Engineer: The target is a DUF2642 domain-containing protein from Bacillota.

Target sequence: MSYHLYQMPLIQNIQPIQYTTLVDPYVLETLRMIIGRSVVIETVRGNLQGIIADVKPDHVVVRSYDSDTIFYVRIQQIVHVMPT

Starting minibinder: GNGDIPVDSPEELENAEERYILELGGDEAEAFIFDKVDEDTGERYYLVVIKVEASSERAEEFAELARRIFGEDFNYLIKNKGGYFIINLWVEVQ

This is the structural model for those sequences.
């Protein structure tokens, strides 16, 4: 598997994050209980809505209502999850 | 919050700051870089948009490749456009 990054000078200004992120197990358990539910998720960069499709240890997978878009939302960036 | 709105139109992609080609398993995808400022926080970030003319599985693989290149601590999306996939990654500049 290969990739070519020549002519991407912005990548040298981006510092890779190498820490393992730990999420509170109670937060993960609560989110997993609402898989399949319609939600509004408030994130640090704005709101999105859809159906929770999966919960991984570090992010939530949310499918848009028309199913054309899958959002991958870092749990650390979630402010609120509001079932609808 | 404006960081989660997809950039997915050809007209928008023509205005990219930089363009690159990514290769993965014999497929190519064009990556488009936009220099952005969050309206709410004033923070600079890069919006990385990848156009993938391949399967949904390959689009997920390109998204994973991008996470290895740009780091993993950002939100992203994959949108099905009927003949190709568009990936948006909101890459934080620290």
């Amino acid at each position: 598997m290969s990739y070519h990054l020549y002519q991407m000078p912005l990548i040298q200004n981006i510092q890779p994050i190498q820490y393992t992120t730990l999420v509170d197990p109670y937060v993960l358990e609560t989110l997993r209980m609402i898989i399949g539910r319609s939600v509004v998720i408030e994130t640090v960069r704005g709101n999105l809505q859809g159906i929770i499709a999966d919960v991984k240890p570090d992010h939530v997978v949310v499918r848009s209502y028309d199913s054309d878009t899958i959002f991958y939302v870092r749990i650390q960036q979630i402010v609120h999850v509001m079932p609808t | 919050g404006n960081g989660d709105i997809p950039v997915d139109s050809p007209e928008e992609l023509e205005n990219a700051e930089e363009r690159y080609i990514l290769e993965l398993g014999g497929d190519e995808a064009e990556a488009f870089i936009f220099d952005k400022v969050d309206e709410d926080t004033g923070e600079r970030y890069y919006l990385v948009v990848i156009k993938v003319e391949a399967s949904s599985e390959r689009a997920e693989e390109f998204a994973e490749l991008a996470r290895r290149i740009f780091g993993e601590d950002f939100n992203y999306l994959i949108k099905n456009k009927g003949g190709y996939f568009i990936i948006n990654l909101w890459v934080e500049v620290q």

Analyst: Nothing here is measured in a lab; structures and outcomes alike are computed predictions.

Engineer: What does D4->Y + L77->A do, in the binder's N-terminal loop and fourth strand?

Analyst: Predicted affinity rises, and this design becomes the incumbent. Where aspartate only grazes the target, tyrosine hydrogen-bonds to target T43 and lies against G46, N47, L48 and F71. Alanine keeps target F71 but gives up T69. The ring plausibly suits this partly hydrophobic patch, though neither mutation is tested alone.

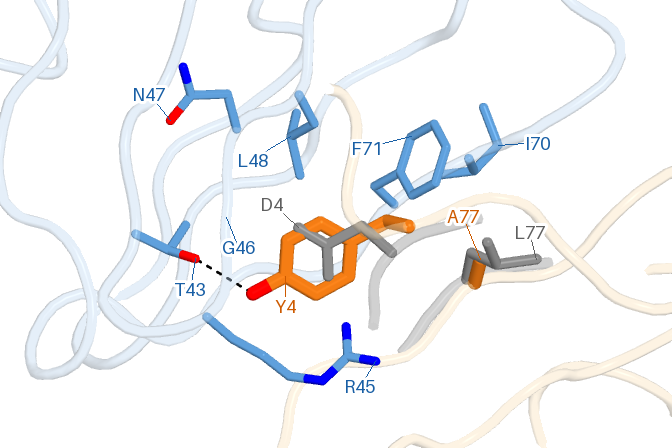
D4->Y + L77->A near target T43, N47, L48 and F71, with old side chains gray, new ones orange and target residues blue. Each close-up shows one of several predicted models, with close polar atoms joined by dashes; the text counts only contacts that most of the models share.

Engineer: And I69->L + Y76->E, in the helix and fourth strand?

Analyst: It underperforms badly in silico. Leucine loses isoleucine's contact with target L5. Glutamate retains both the backbone hydrogen bond and the contact with target Y72, but a charged side chain may be a poor substitute for a ring beside that tyrosine.

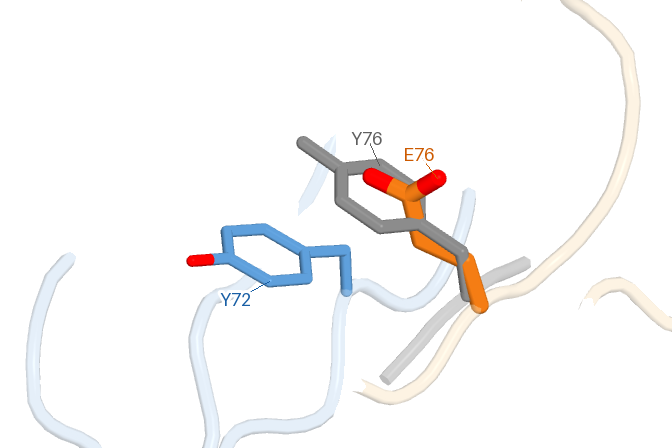
Y76->E beside target Y72.

Engineer: What about F74->S, in the loop before the fourth strand?

Analyst: Predicted affinity rises sharply, making this the incumbent. Phenylalanine only brushes target R74 and Q77, and serine only R74, so local contacts explain little. The binder repositions, and its E60 now hydrogen-bonds to and rests against target Y72. Removing the bulky ring may permit that seating.

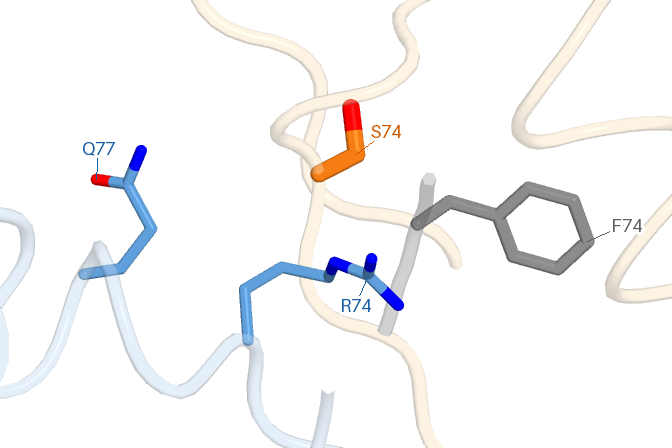
F74->S near target R74 and Q77.

Engineer: How does Y4->F + E17->T fare, in the N-terminal loop and first strand?

Analyst: Predicted affinity falls. Binder residue 4 leaves the patch around target T43 for Q7, M8 and P9, while threonine adds only a faint touch on target M8. The lost hydroxyl may help place the loop, but its effect is not isolated.

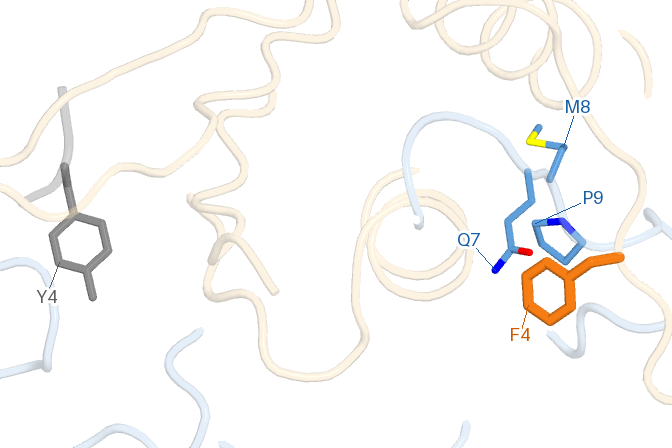
Y4->F near target Q7, M8 and P9, with the old binder overlaid on the new pose.

Engineer: And R67->W + D73->L, in the helix and the following loop?

Analyst: This design underperforms by a wide margin in silico. Tryptophan extends arginine's contact with target R74 to H59 and Y72, and residue 73 moves from the edge of target R74 and Q77 to I17. The binder shifts and its E60 loses the hydrogen bond to target Y72, so the added hydrophobic contacts may favor a poorer seating.

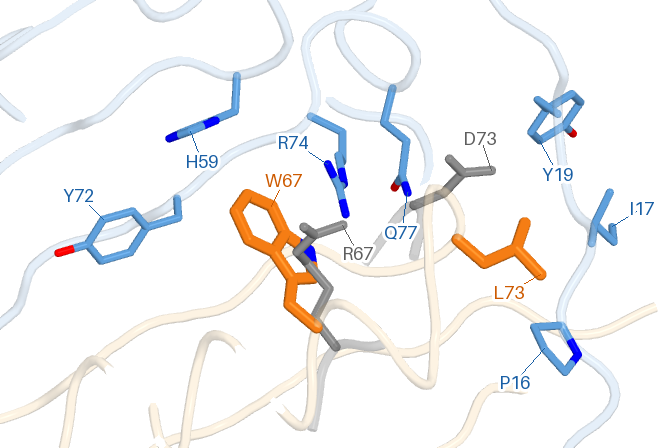
R67->W + D73->L near target I17, H59, Y72 and R74, with the old binder overlaid on the new pose.

Engineer: What comes of L22->Q + E92->K, in the first and fifth strands?

Analyst: Predicted affinity falls steeply, and the binder cannot be placed reliably. In the incumbent, L22 skims target L10 and E92 forms a salt bridge with target R45. Lysine could repel that arginine, though glutamine may also contribute.

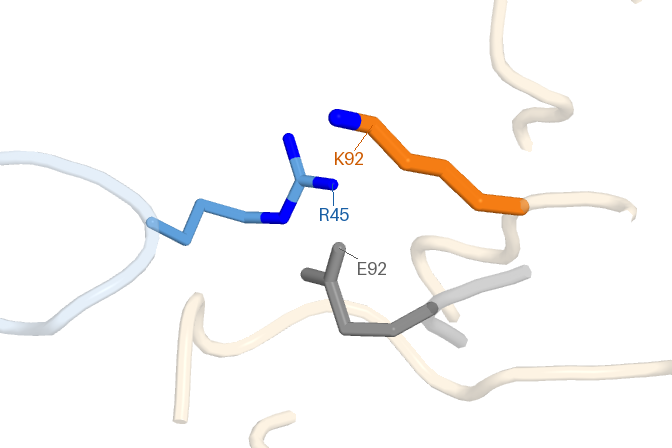
E92->K beside target R45, with the variant overlaid on the earlier pose.

Engineer: What about Y4->P + K79->N, in the N-terminal loop and fourth strand?

Analyst: It roughly ties in silico, so the incumbent stays. Proline touches target G46 and L48 but lacks the hydrogen bond to T43. Residue 79 trades contact with target D68 for a hydrogen bond to T69, and binder E43 gains a salt bridge with target R45. Gains may offset losses.

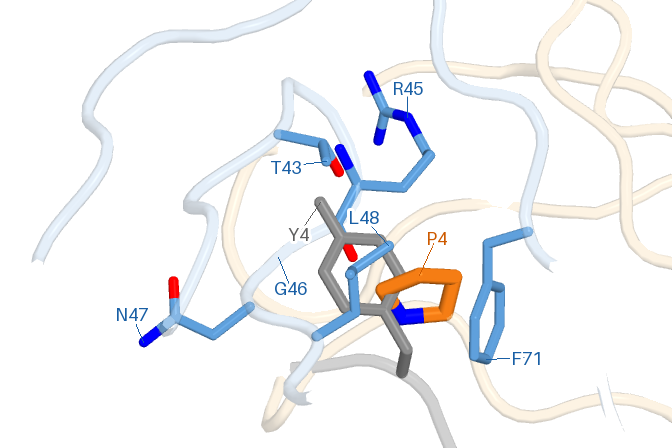
Y4->P near target T43, G46 and L48.

Engineer: And N75->I + K79->E, just before and within the fourth strand?

Analyst: There is a large fall in predicted affinity. Asparagine rests on target V73 and hydrogen-bonds to the R74 backbone, a bond isoleucine's side chain cannot make. Glutamate touches target T69 instead of D68, whose negative charge may repel it. Either mutation could be responsible.

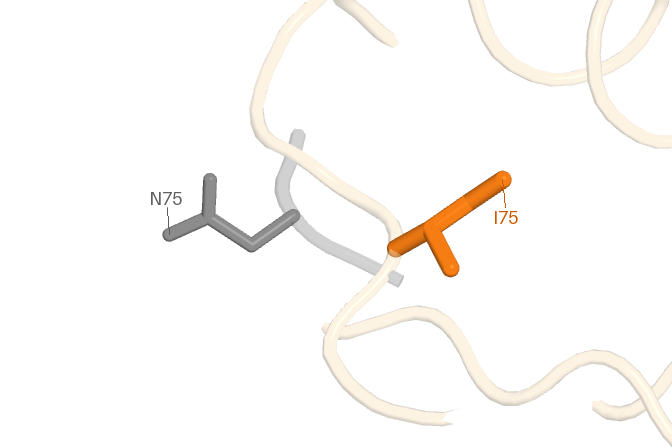
N75->I, with the old binder overlaid on the new pose.

Engineer: What does E18->D do in the first strand?

Analyst: Predicted affinity holds about level, and the mutation is not kept. The shorter acid loses contact with target L5, suggesting that contact matters little.

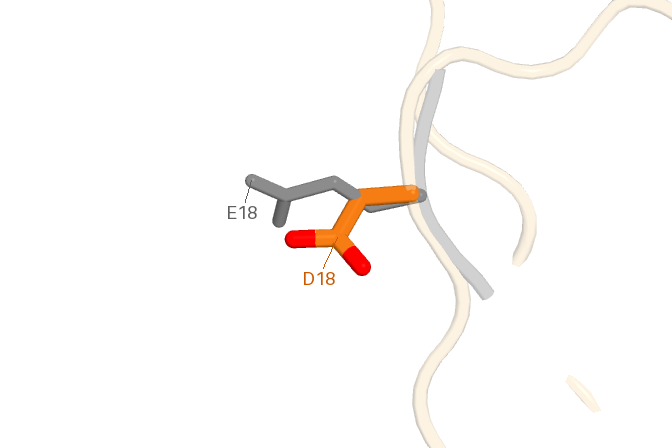
E18->D, with the old binder overlaid on the new pose.

Engineer: How about Y76->K + W90->T, in the fourth and fifth strands?

Analyst: It underperforms severely in silico, with no dependable bound arrangement. The incumbent lays Y76 against target Y72 and W90 against target R45. Removing both rings probably costs useful packing, though their shares cannot be separated.

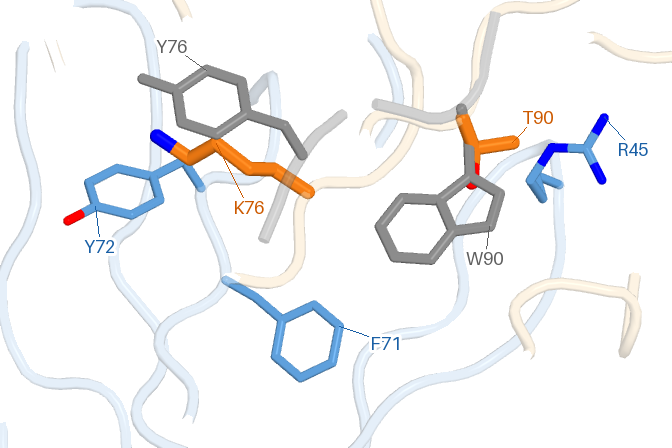
Y76->K + W90->T near target R45, F71 and Y72, with the variant overlaid on the earlier pose.

Engineer: And R68->Y + A77->W, in the helix and fourth strand?

Analyst: Predicted affinity falls. Residue 68 loses target I17. Tryptophan reaches target T69 as well as F71, but binder Y4 no longer nestles against target T43 and N47. Bulk at 77 may crowd the binder's N-terminal loop.

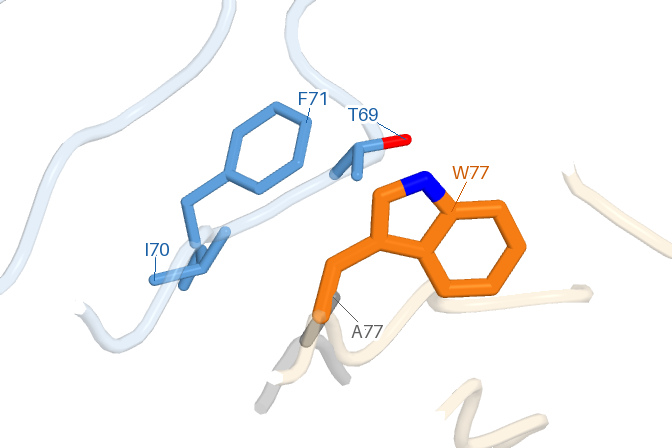
A77->W beside target T69, I70 and F71.

Engineer: What happens with R19->L, in the first strand?

Analyst: The design about matches the incumbent in silico and is set aside. Neither side chain consistently reaches the target. Elsewhere, binder K79 gains a hydrogen bond to target T69, while binder E92 loses its salt bridge with target R45.

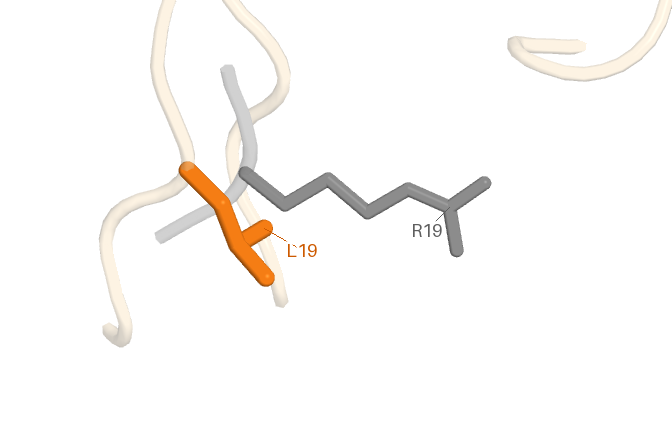
R19->L, with the old binder overlaid on the new pose.

Engineer: And the helix mutation I69->L by itself?

Analyst: Predicted affinity is essentially unchanged, so isoleucine stays. Leucine adds contacts with target Y3 and L5 to no evident benefit. That points toward Y76->E as the cause of the earlier pair's fall, although the incumbent has since changed.

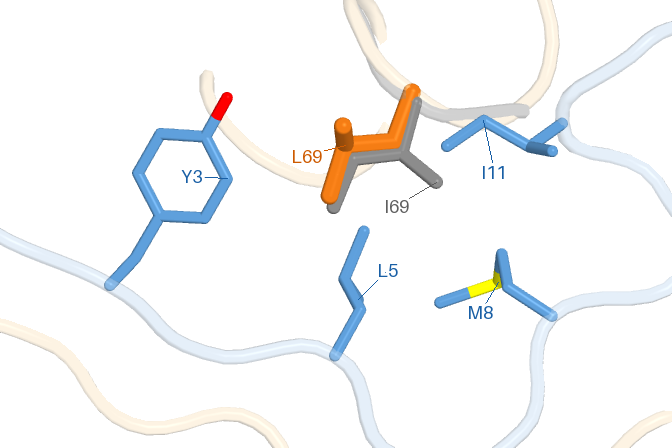
I69->L near target Y3 and L5, with the old binder overlaid on the new pose.

Engineer: What about R67->M + D73->E, in the helix and the following loop?

Analyst: It underperforms in silico. Methionine gives up arginine's contact with target R74, while glutamate forms a salt bridge there and touches target Y19. The charges look better matched, yet the binder shifts and its E60 leaves target Y72. Both designs mutating 67 and 73 lose that hydrogen bond, a possible shared cause.

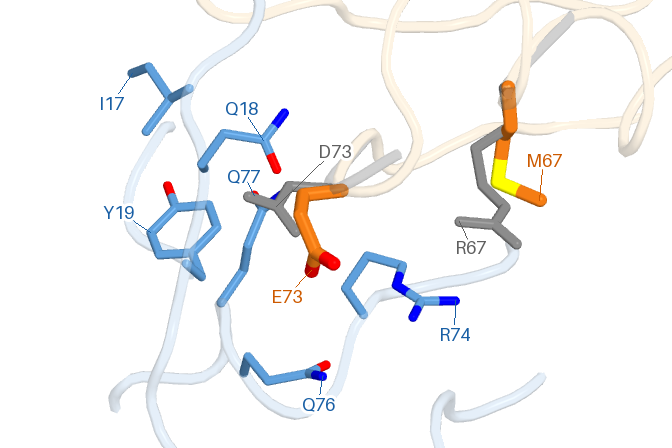
R67->M + D73->E near target Y19, R74 and Q77, with the old binder overlaid on the new pose.

Engineer: How does G3->W + S56->F fare, in the N-terminal loop and helix?

Analyst: It outperforms the incumbent in silico and replaces it. Where glycine hardly engages, tryptophan lies along target R45, and their backbones hydrogen-bond. Phenylalanine reaches target I70, whereas serine has no stable partner. Both rings plausibly bury exposed surface, outweighing binder Y4's lost hydrogen bond to target T43, but neither earns sole credit.

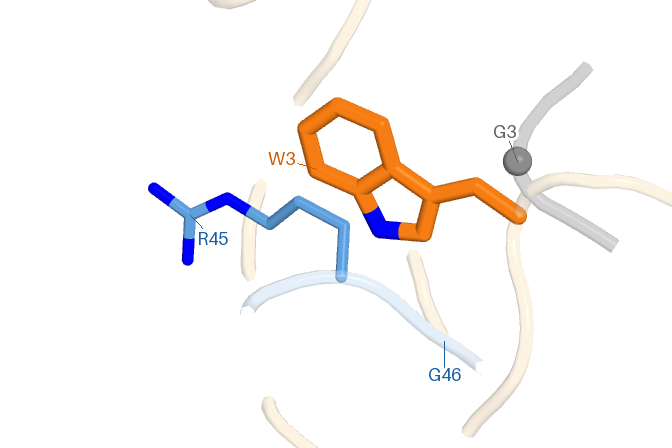
G3->W beside target R45 and G46.

Engineer: And D73->G + Y76->A, before and within the fourth strand?

Analyst: Predicted affinity falls a long way. The backbone hydrogen bonds to target Q77 and Y72 survive, but neither residue 76 nor binder E60 still packs against target Y72. Backbone pairing alone seems insufficient, although glycine may also loosen the loop.

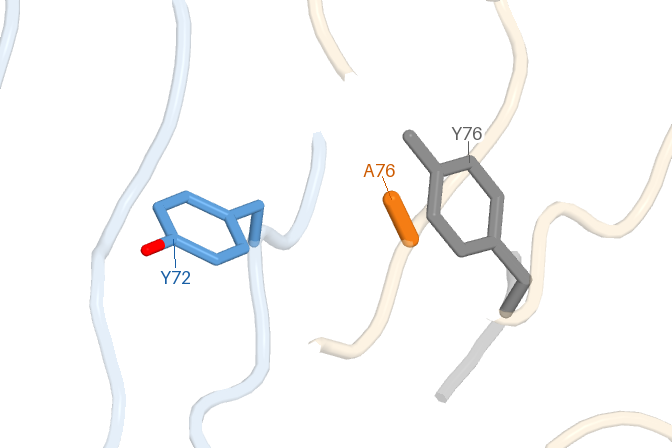
Y76->A beside target Y72.

Engineer: What of Y20->F + E23->D, both in the first strand?

Analyst: It comes out about even in silico, and the incumbent stands. Neither ring at 20 holds a steady contact. Aspartate loses glutamate's hydrogen bond and packing with target H4, which therefore appear dispensable.

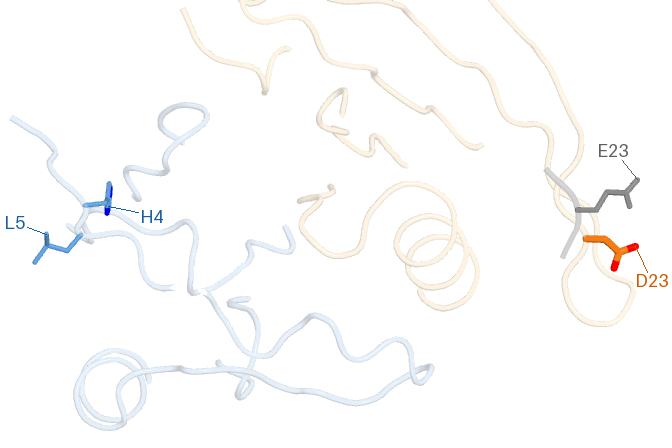
E23->D near target H4 and L5.

Engineer: And E60->N + N80->T, in the helix and fourth strand?

Analyst: The design underperforms heavily in silico. Asparagine still hydrogen-bonds to target Y72 but no longer lies against it, perhaps because it is shorter. Threonine keeps the backbone bond to target D68, while binder K79 loses its bond to target T69. Either site could account for the fall.

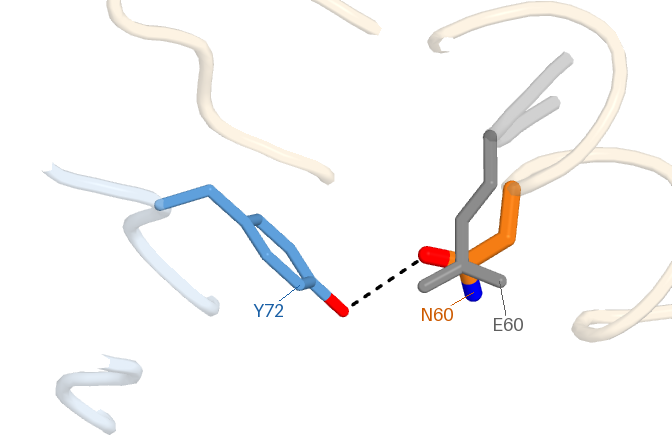
E60->N beside target Y72.

Engineer: What does G1->S do at the binder's N-terminus?

Analyst: Predicted affinity barely moves, so glycine stays. Both residues only skim target R45 and G46, apparently leaving the hydroxyl little to do.

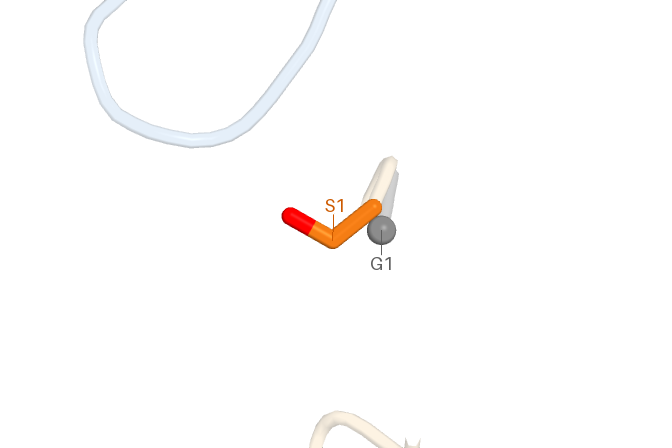
G1->S, with the old binder overlaid on the new pose.

Engineer: Which design is best overall?

Analyst: The one carrying G3->W + D4->Y + S56->F + F74->S + L77->A, which far outperforms the start in silico and has a confidently predicted interface.

Its sequence: GNWYIPVDSPEELENAEERYILELGGDEAEAFIFDKVDEDTGERYYLVVIKVEASFERAEEFAELARRIFGEDSNYAIKNKGGYFIINLWVEVQ

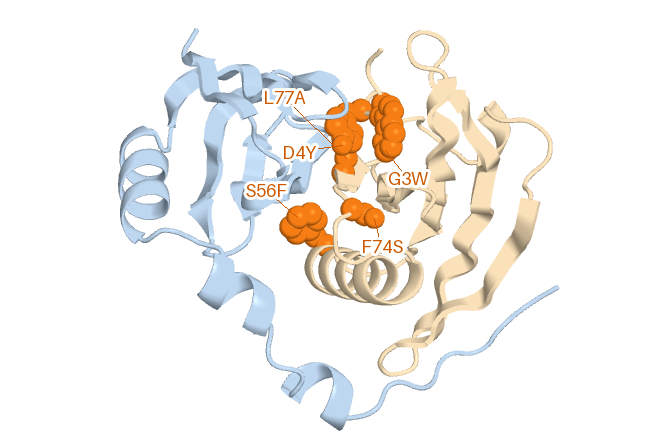
The whole final complex, with the target pale blue, the binder pale orange and side chains that differ from the start as orange spheres.

Engineer: What does this target want from a binder?

Analyst: The predictions favor a strand pairing through the backbones of binder residues 76, 78 and 80 with target Y72, I70 and D68. Around target Y72, they favor an aromatic at binder 76 and a glutamate at 60, with asparagine at 75 bonding to the target's R74 backbone. These side-chain preferences are inferred from paired mutations. The clearest single result is serine over phenylalanine at binder 74.

Aromatics at binder 3, 4 and 56 cover the target's R45 region and I70, although proline at 4 is tolerated in one pairing. A small residue at binder 77 suits target F71, and acids at binder 43 and 92 complement target R45.

The predictions argue against charged or tiny residues at binder 76, tryptophan at 77, lysine at 92, and changes that pull binder E60 off target Y72. Contacts with the target's N-terminal residues appear to matter little.